The target was a polyketide cyclase from Companilactobacillus. Its binding site combined a largely hydrophobic stretch of helix with neighbouring loops, and the starting design was an 86-residue minibinder that approached it with two helices.

Target sequence: MKKLFENEILIKADKNTVKKFLLEVPNLLKWNWAIGNIKEISDRTYAIHRDVNALNKDEIVEIKQNNSDEIIFQSTTGTLEYQLVFQLNEESGFTRITEQLYPTNDLKLPLALFAPIVKNAFNQNLHALKNLLELQVTKM

Starting binder sequence: MRRRRLTPEERARRARRRQYMIEMEAYGDVLVSLAERYLKRKDSKGEDSPEAQEALEEIKEVVEEEVKLMEEFNEEFGDEEEEEEQ

Folding the sequences together gives this model.
Amino acid sequence: MKKLFENEILIKADKNTVKKFLLEVPNLLKWNWAIGNIKEISDRTYAIHRDVNALNKDEIVEIKQNNSDEIIFQSTTGTLEYQLVFQLNEESGFTRITEQLYPTNDLKLPLALFAPIVKNAFNQNLHALKNLLELQVTKM
Amino acid sequence: MRRRRLTPEERARRARRRQYMIEMEAYGDVLVSLAERYLKRKDSKGEDSPEAQEALEEIKEVVEEEVKLMEEFNEEFGDEEEEEEQ
Repeated sequence: MKKLFENEILIKADKNTVKKFLLEVPNLLKWNWAIGNIKEISDRTYAIHRDVNALNKDEIVEIKQNNSDEIIFQSTTGTLEYQLVFQLNEESGFTRITEQLYPTNDLKLPLALFAPIVKNAFNQNLHALKNLLELQVTKM
Repeated sequence: MRRRRLTPEERARRARRRQYMIEMEAYGDVLVSLAERYLKRKDSKGEDSPEAQEALEEIKEVVEEEVKLMEEFNEEFGDEEEEEEQ
């Protein structure tokens, strides 16, 4: 698989806090404004529904971990299919996230056509995640 | 604790940021419509048909327009402090 793009962000929260938050898939509703509904289909597999006028109005996401510092969202059944890989690295007690997107099926609509738009959308979501988590930590 | 009023400049900057978000959302709507059109034409007339290729070219043009908007946004807000108040 070929990486289409990469985003990076530093979150002022410890790695375990960030990891636990990302692994709880219903939390996507808190930082992905377009998502309207998430339904657990089976263990670590979720149906995600977005409001009108989305390329991936409906998709199935499976959550995987290859190791303790990597989280993978595998998206299927949508118009755009991809694997989204989060690498978590400790940096002075904080967490640096590298977010990498890999197209997994271009038969319907090639993801590469939308690369800068998709990169920006995922980056905006990362900033929403940062703001949410950093707000939660300061309230503790 | 005092509640701080926004200056005219802060209000104007917030309004410009909201307008960019509205425009980016509108481009998103156009892209969804064009993608649906492409897929329908591809299914009915074939990927290599003039109709499917026309939709594909429109997608590329709209993506280019949205990229220019994103560059404009980054020029204004790229070095930014957080602008939203709770």

Initially, the binder's first helix lay against the target's N53–L55 and L107–L109 loops and reached I117. Its second helix covered target residues L113, F114, P116, I117 and N120. All structures and outcomes here came from computational prediction, not from experiment. Each variant was built on the best design so far, the incumbent, and compared with it. Replacements always refer to the binder.

## Variant 1

With V32D, A35Y and E66T, predicted affinity fell sharply. The model could not place this binder reliably, leaving no new contacts to interpret. Binder V32 had rested against target N53, A54 and L55, and A35 had grazed L55 and L109. Charge or bulk in these spots may have been costly.

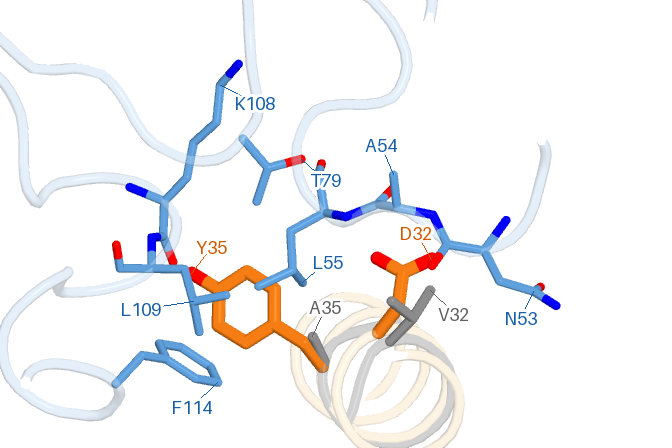
A35Y and V32D, laid onto the earlier pose near target N53–L55 and L109, with old side chains gray, new ones orange and target residues blue. In every panel, a dashed line is a polar contact in that particular model; the text goes by what most predictions agree on, which may be fewer bonds.

## Variant 2

V32A with N74H was predicted to bind better and became the incumbent. Alanine kept contact with target N53 and A54 but gave up L55, while binder D29 and S33 gained hydrogen bonds to N53. The smaller side chain may have let the helix settle against this loop. H74 made no lasting target contact, though its contribution was not tested separately.

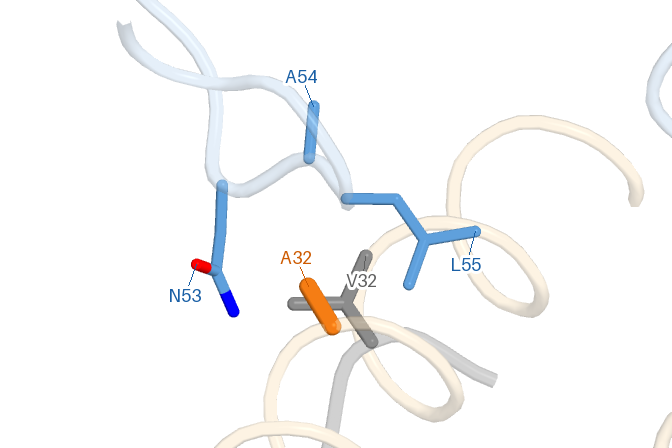
V32A beside target N53, A54 and L55.

## Variant 3

L39K, K42R and V67T made a much poorer predicted binder, with no dependable placement. Binder L39 had lain against target K108, and V67 against P116, so two nonpolar contacts were exchanged for polar groups. Lysine at 39 might also have repelled K108.

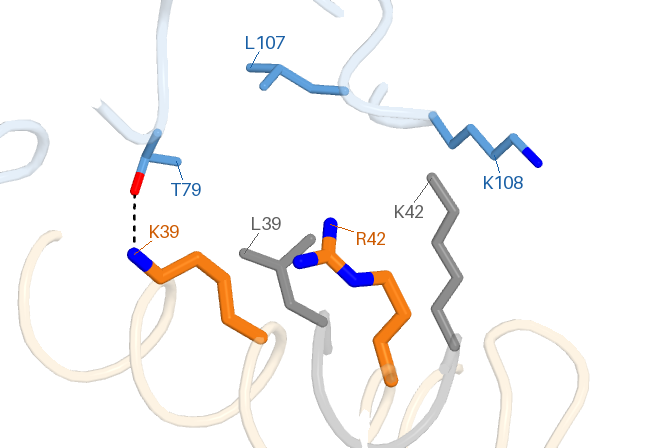
K42R and L39K near target T79, L107 and K108.

## Variant 4

Computed binding went down steeply with A32S, L39M and I59V, and the binder's position became uncertain. Valine may have been too short to preserve the contact of I59 with target F114, but the simultaneous changes facing N53 and K108 left the cause open.

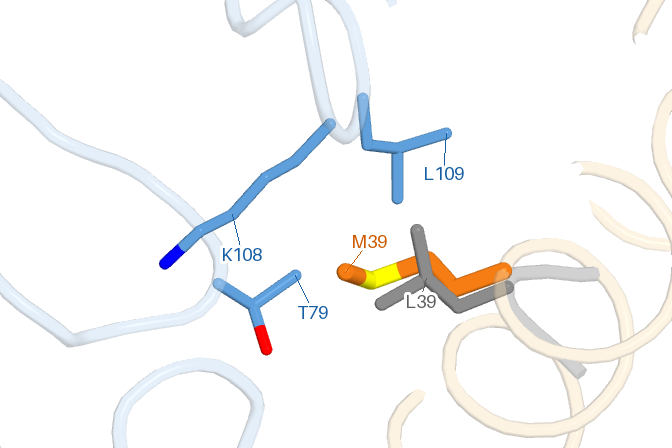
L39M, laid onto the earlier pose near target T79, K108 and L109.

## Variant 5

The variant carrying A32M, E66Q and E81W was far less likely to bind, by the model. The binder shifted, and M32 only brushed target N53, where alanine had met both N53 and A54. Hydrogen bonds to N53 from the binder's D29 backbone and S33 disappeared, suggesting that methionine was too long to fit. Q66 still met I117, while W81 found no stable partner.

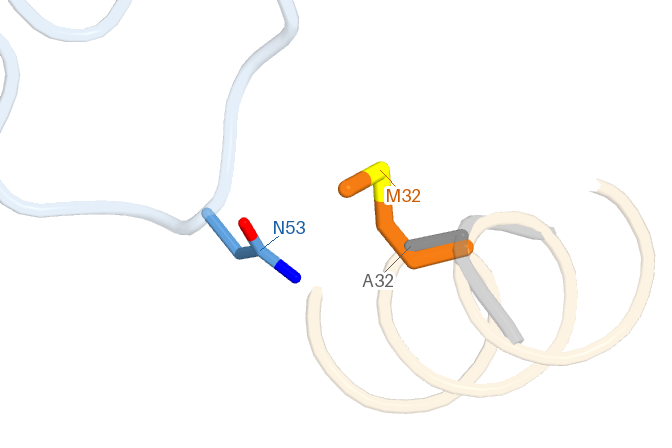
A32M near target N53, with the old binder laid onto the new pose.

## Variant 6

I59Y, K60W and M70Y lowered predicted affinity greatly. No reliable complex emerged. The original side chains had followed the target helix, with I59 on F114, K60 on L113, and M70 on P116, I117 and N120. Three aromatic rings may have crowded that surface.

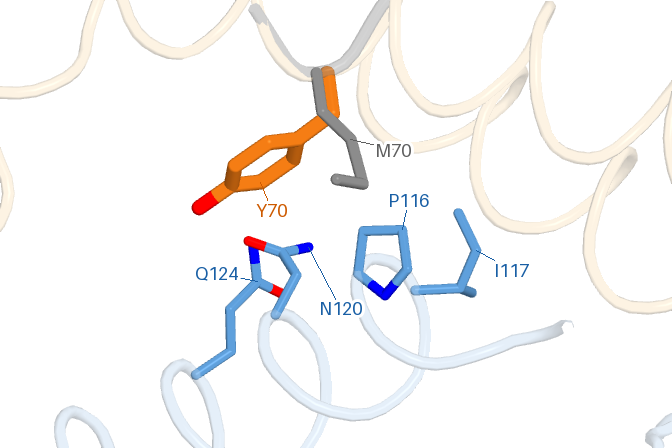
M70Y, laid onto the earlier pose near target P116, I117, N120 and Q124.

## Variant 7

With D29H, A32P and M70G, the design was predicted to bind far worse, and its placement was unresolved. The replacements altered D29, which had hydrogen-bonded to target N53, and removed the side chain covering P116, I117 and N120. Proline and glycine also tend to destabilize helices, so the binder's fold may have suffered.

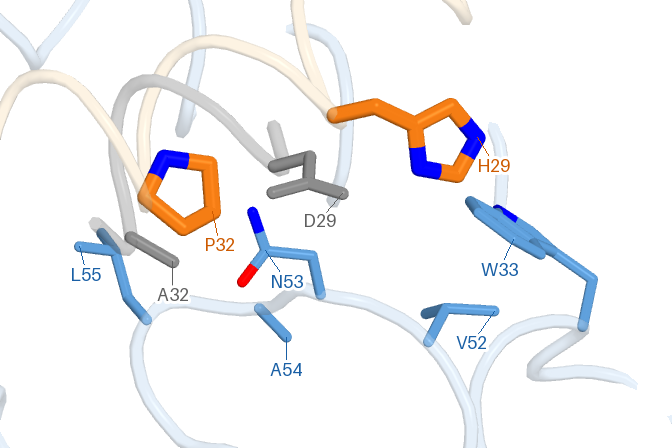
A32P and D29H near target W33 and V52–L55.

## Variant 8

D29N, L39N and E81Q sent computed binding far down. In a shifted arrangement, N29 retained a hydrogen bond to target N53, but the backbone bond was lost, as were the contacts of binder A32 and S33 with that loop. N39 only skimmed K108 and L109, probably a weak substitute for leucine's nonpolar surface. Q81 reached A128.

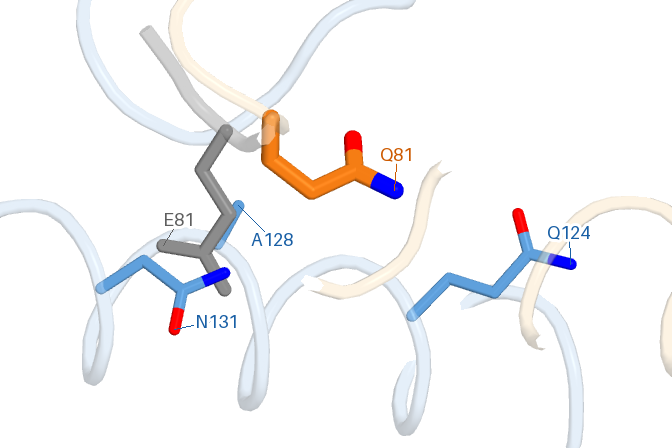
E81Q near target Q124, A128 and N131, with the old binder laid onto the new pose.

## Variant 9

A much poorer predicted binder resulted from Y38A, E66Y and E85D. Alanine retained little of the contact Y38 had made with target L109. Y66 stayed on I117 and added a hydrogen bond to N120, but the binder moved and its V63 lost F114 and I117. Those losses may have outweighed the new bond. Position 85 remained away from the target.

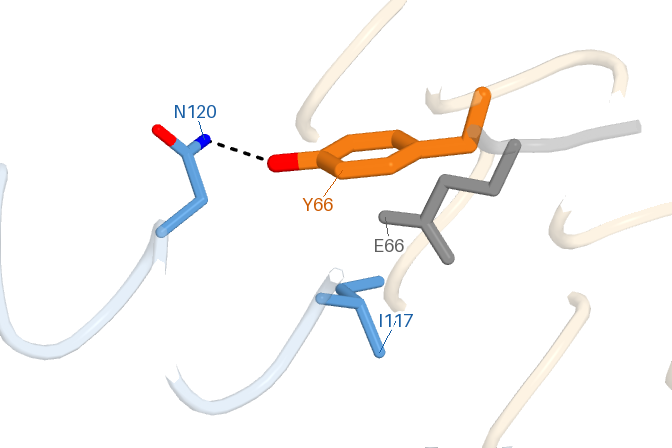
E66Y beside target I117 and N120.

## Variant 10

Predicted affinity rose with E25R, A32V and K42V, making this the incumbent. Binder R25 lay against target W33, where glutamate had only grazed V52; arginine's long, cationic side chain generally suits an aromatic ring. The restored V32 met N53 and A54. V42 traded lysine's hydrogen bonds to the L107 and K108 backbone for nonpolar contact with K108, possibly also easing charge repulsion. No single replacement could be credited.

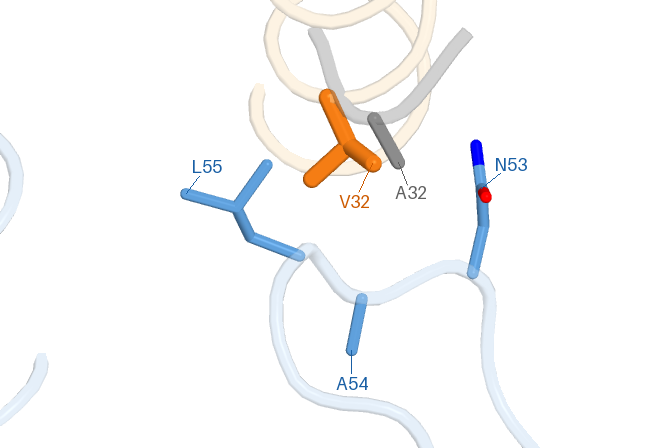
A32V beside target N53, A54 and L55.

## Variant 11

A35L with E66R was predicted to bind much worse. L35 touched target L109 and F114, as alanine had, and R66 remained on I117. However, binder D29 lost a hydrogen bond and close contact with N53, and L31 left I117. The larger residue at 35 may have wedged the helix away.

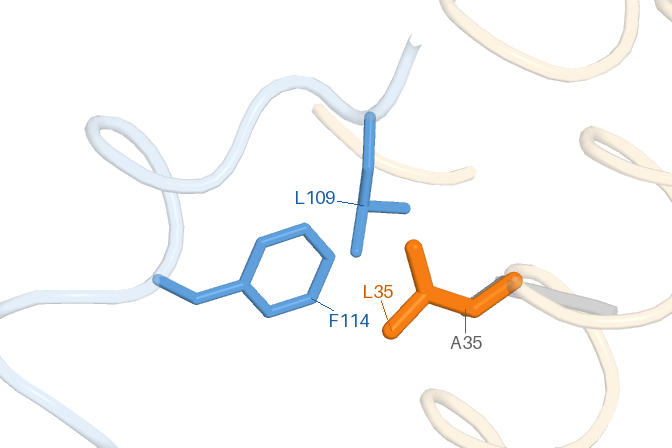
A35L beside target L109 and F114.

## Variant 12

V63L, E66M and E85T left computed binding about the same, and were not kept. L63 added target F114 to valine's contacts with L113 and I117, while M66 stayed on I117 and T85 did not engage. Binder L31 lost I117, perhaps offsetting the added contact.

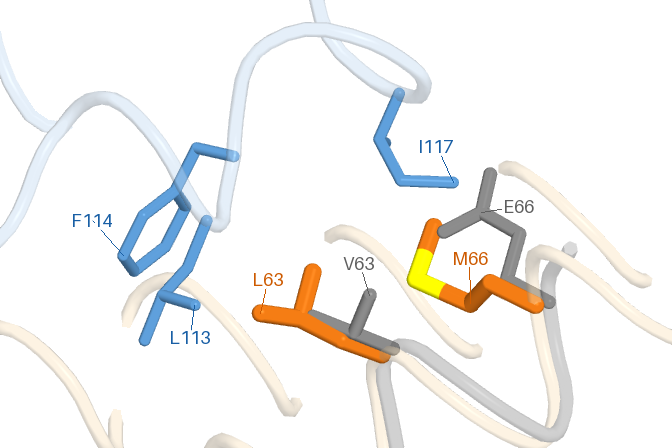
V63L and E66M beside target L113, F114 and I117.

## Variant 13

L31F, L39M and K60Y made the design less likely to bind, by the model. F31 added target L109 to leucine's contacts with F114 and I117, and Y60 remained on L113. M39 reached T79 and kept L107 but left K108 and L109, while binder V42 lost K108 and M70 lost I117. A looser fit on the L107–L109 loop was one plausible cause.

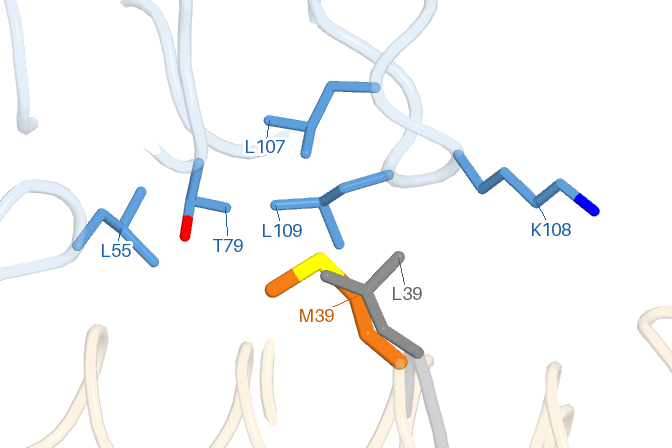
L39M near target L55, T79 and L107–L109.

## Variant 14

Predicted affinity dropped a long way with L31F and L39Y. F31 spread onto target L55 and L113, and Y39 hydrogen-bonded to the L107 backbone while retaining L109. Yet the binder shifted, separating its A35 from L109, Y38 from P110, and V42 from K108. The larger rings seemed to gain contacts at their neighbours' expense.

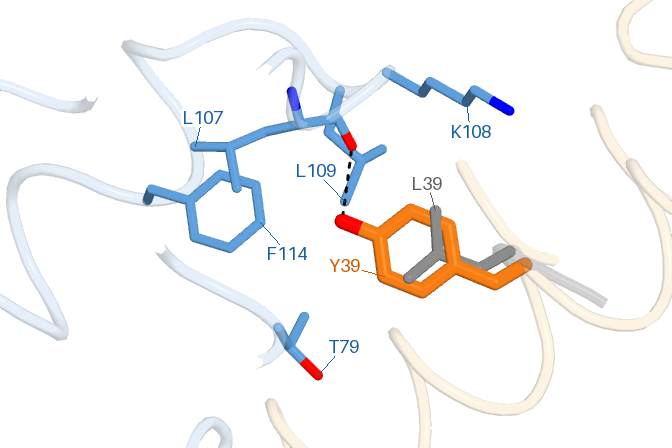
L39Y near target T79, L107–L109 and F114.

## Variant 15

With D29S and V32T, predicted affinity was essentially unchanged, so the incumbent stayed. S29 preserved aspartate's hydrogen bonding to target N53, suggesting that a negative charge was dispensable. T32, shaped much like valine, kept N53 and A54 and also touched L55.

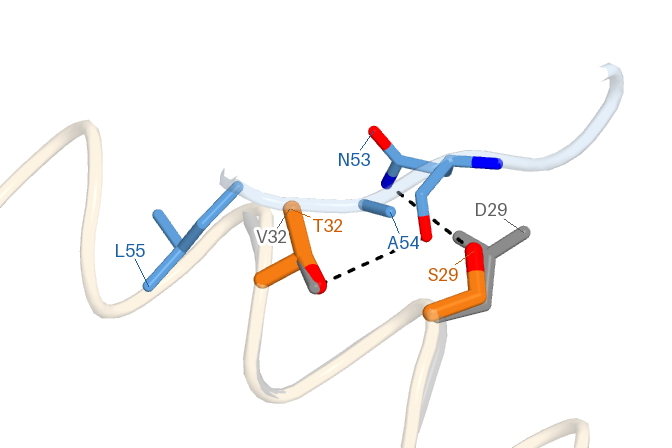
V32T and D29S beside target N53, A54 and L55.

## Variant 16

G28E, V67I and E81Y produced a better predicted binder, the new incumbent. Where glutamate had made no lasting contact, Y81 lay along target N123, Q124 and H127 and hydrogen-bonded to N120 and N123. Binder H74 gained a bond to N120, and D79 bonded to N123 and met H127. I67 sat more firmly on P116 than valine had, while E28 lightly touched W33, I117 and A121. Tyrosine's ring and hydroxyl plausibly suited this polar stretch, although the replacements were not tested apart.

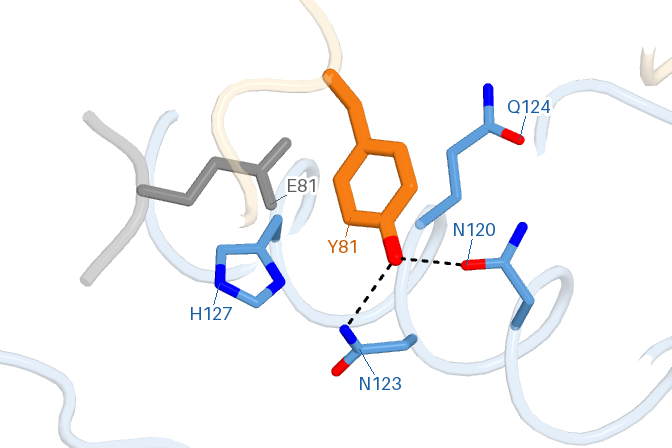
E81Y beside target N120, N123, Q124 and H127, with the old binder laid onto the new pose.

## Variant 17

K60R with H74Q made little difference to computed binding and was not adopted. R60 lay on target L113 as lysine had. Q74 lost histidine's hydrogen bond to N120, and binder D79 and Y81 each lost an interaction with N123, while A35 gained F114. The lost polar contacts were apparently dispensable or compensated.

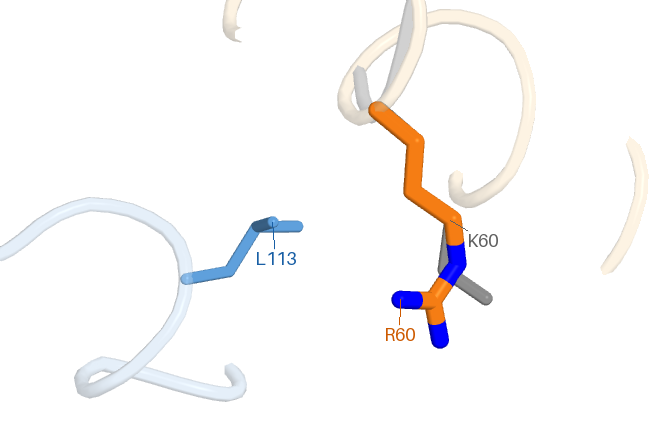
K60R beside target L113.

## What the predictions favored

Variant 16 was the best design, with a confidently modelled interface and far better predicted binding than the start. It carried E25R, G28E, K42V, V67I, N74H and E81Y, position 32 having returned to valine.

Final binder sequence: MRRRRLTPEERARRARRRQYMIEMRAYEDVLVSLAERYLKRVDSKGEDSPEAQEALEEIKEVVEEEIKLMEEFHEEFGDEYEEEEQ

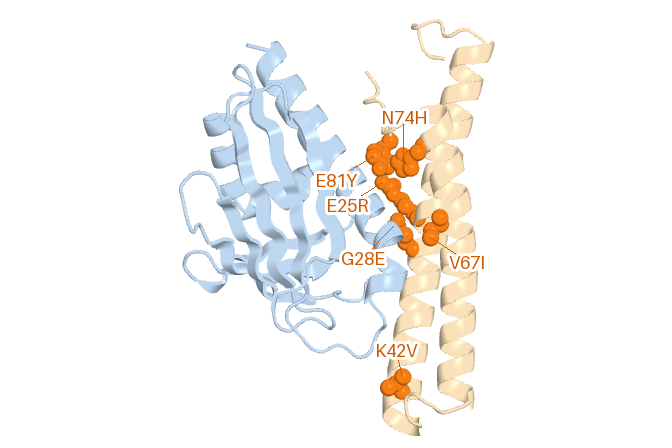
The final complex, with the target pale blue, the binder pale orange, and side chains that differ from the start as orange spheres.

Because replacements came in groups, the preferences were inferences. At the target's N53 loop, the predictions favored hydrogen-bonding residues at binder positions 29 (aspartate or serine) and 33 (serine), beside a compact alanine, valine or threonine at 32. Arginine at 25 suited target W33. Along L107–P110, they favored a small A35, aromatic Y38, and aliphatic L39 and V42.

On the target helix, they favored aliphatic side chains at binder positions 31, 59, 63, 67 and 70, against L113, F114, P116 and I117. Lysine or arginine served at 60, and glutamate or methionine at 66. Farther along, tyrosine at 81 extended the interface across N120–H127.

The predictions argued against enlarging A35, replacing L39, or putting aromatic rings at 31, 59, 60 or 70. Every variant with such a change was predicted to bind worse, even when the new side chain made additional contacts.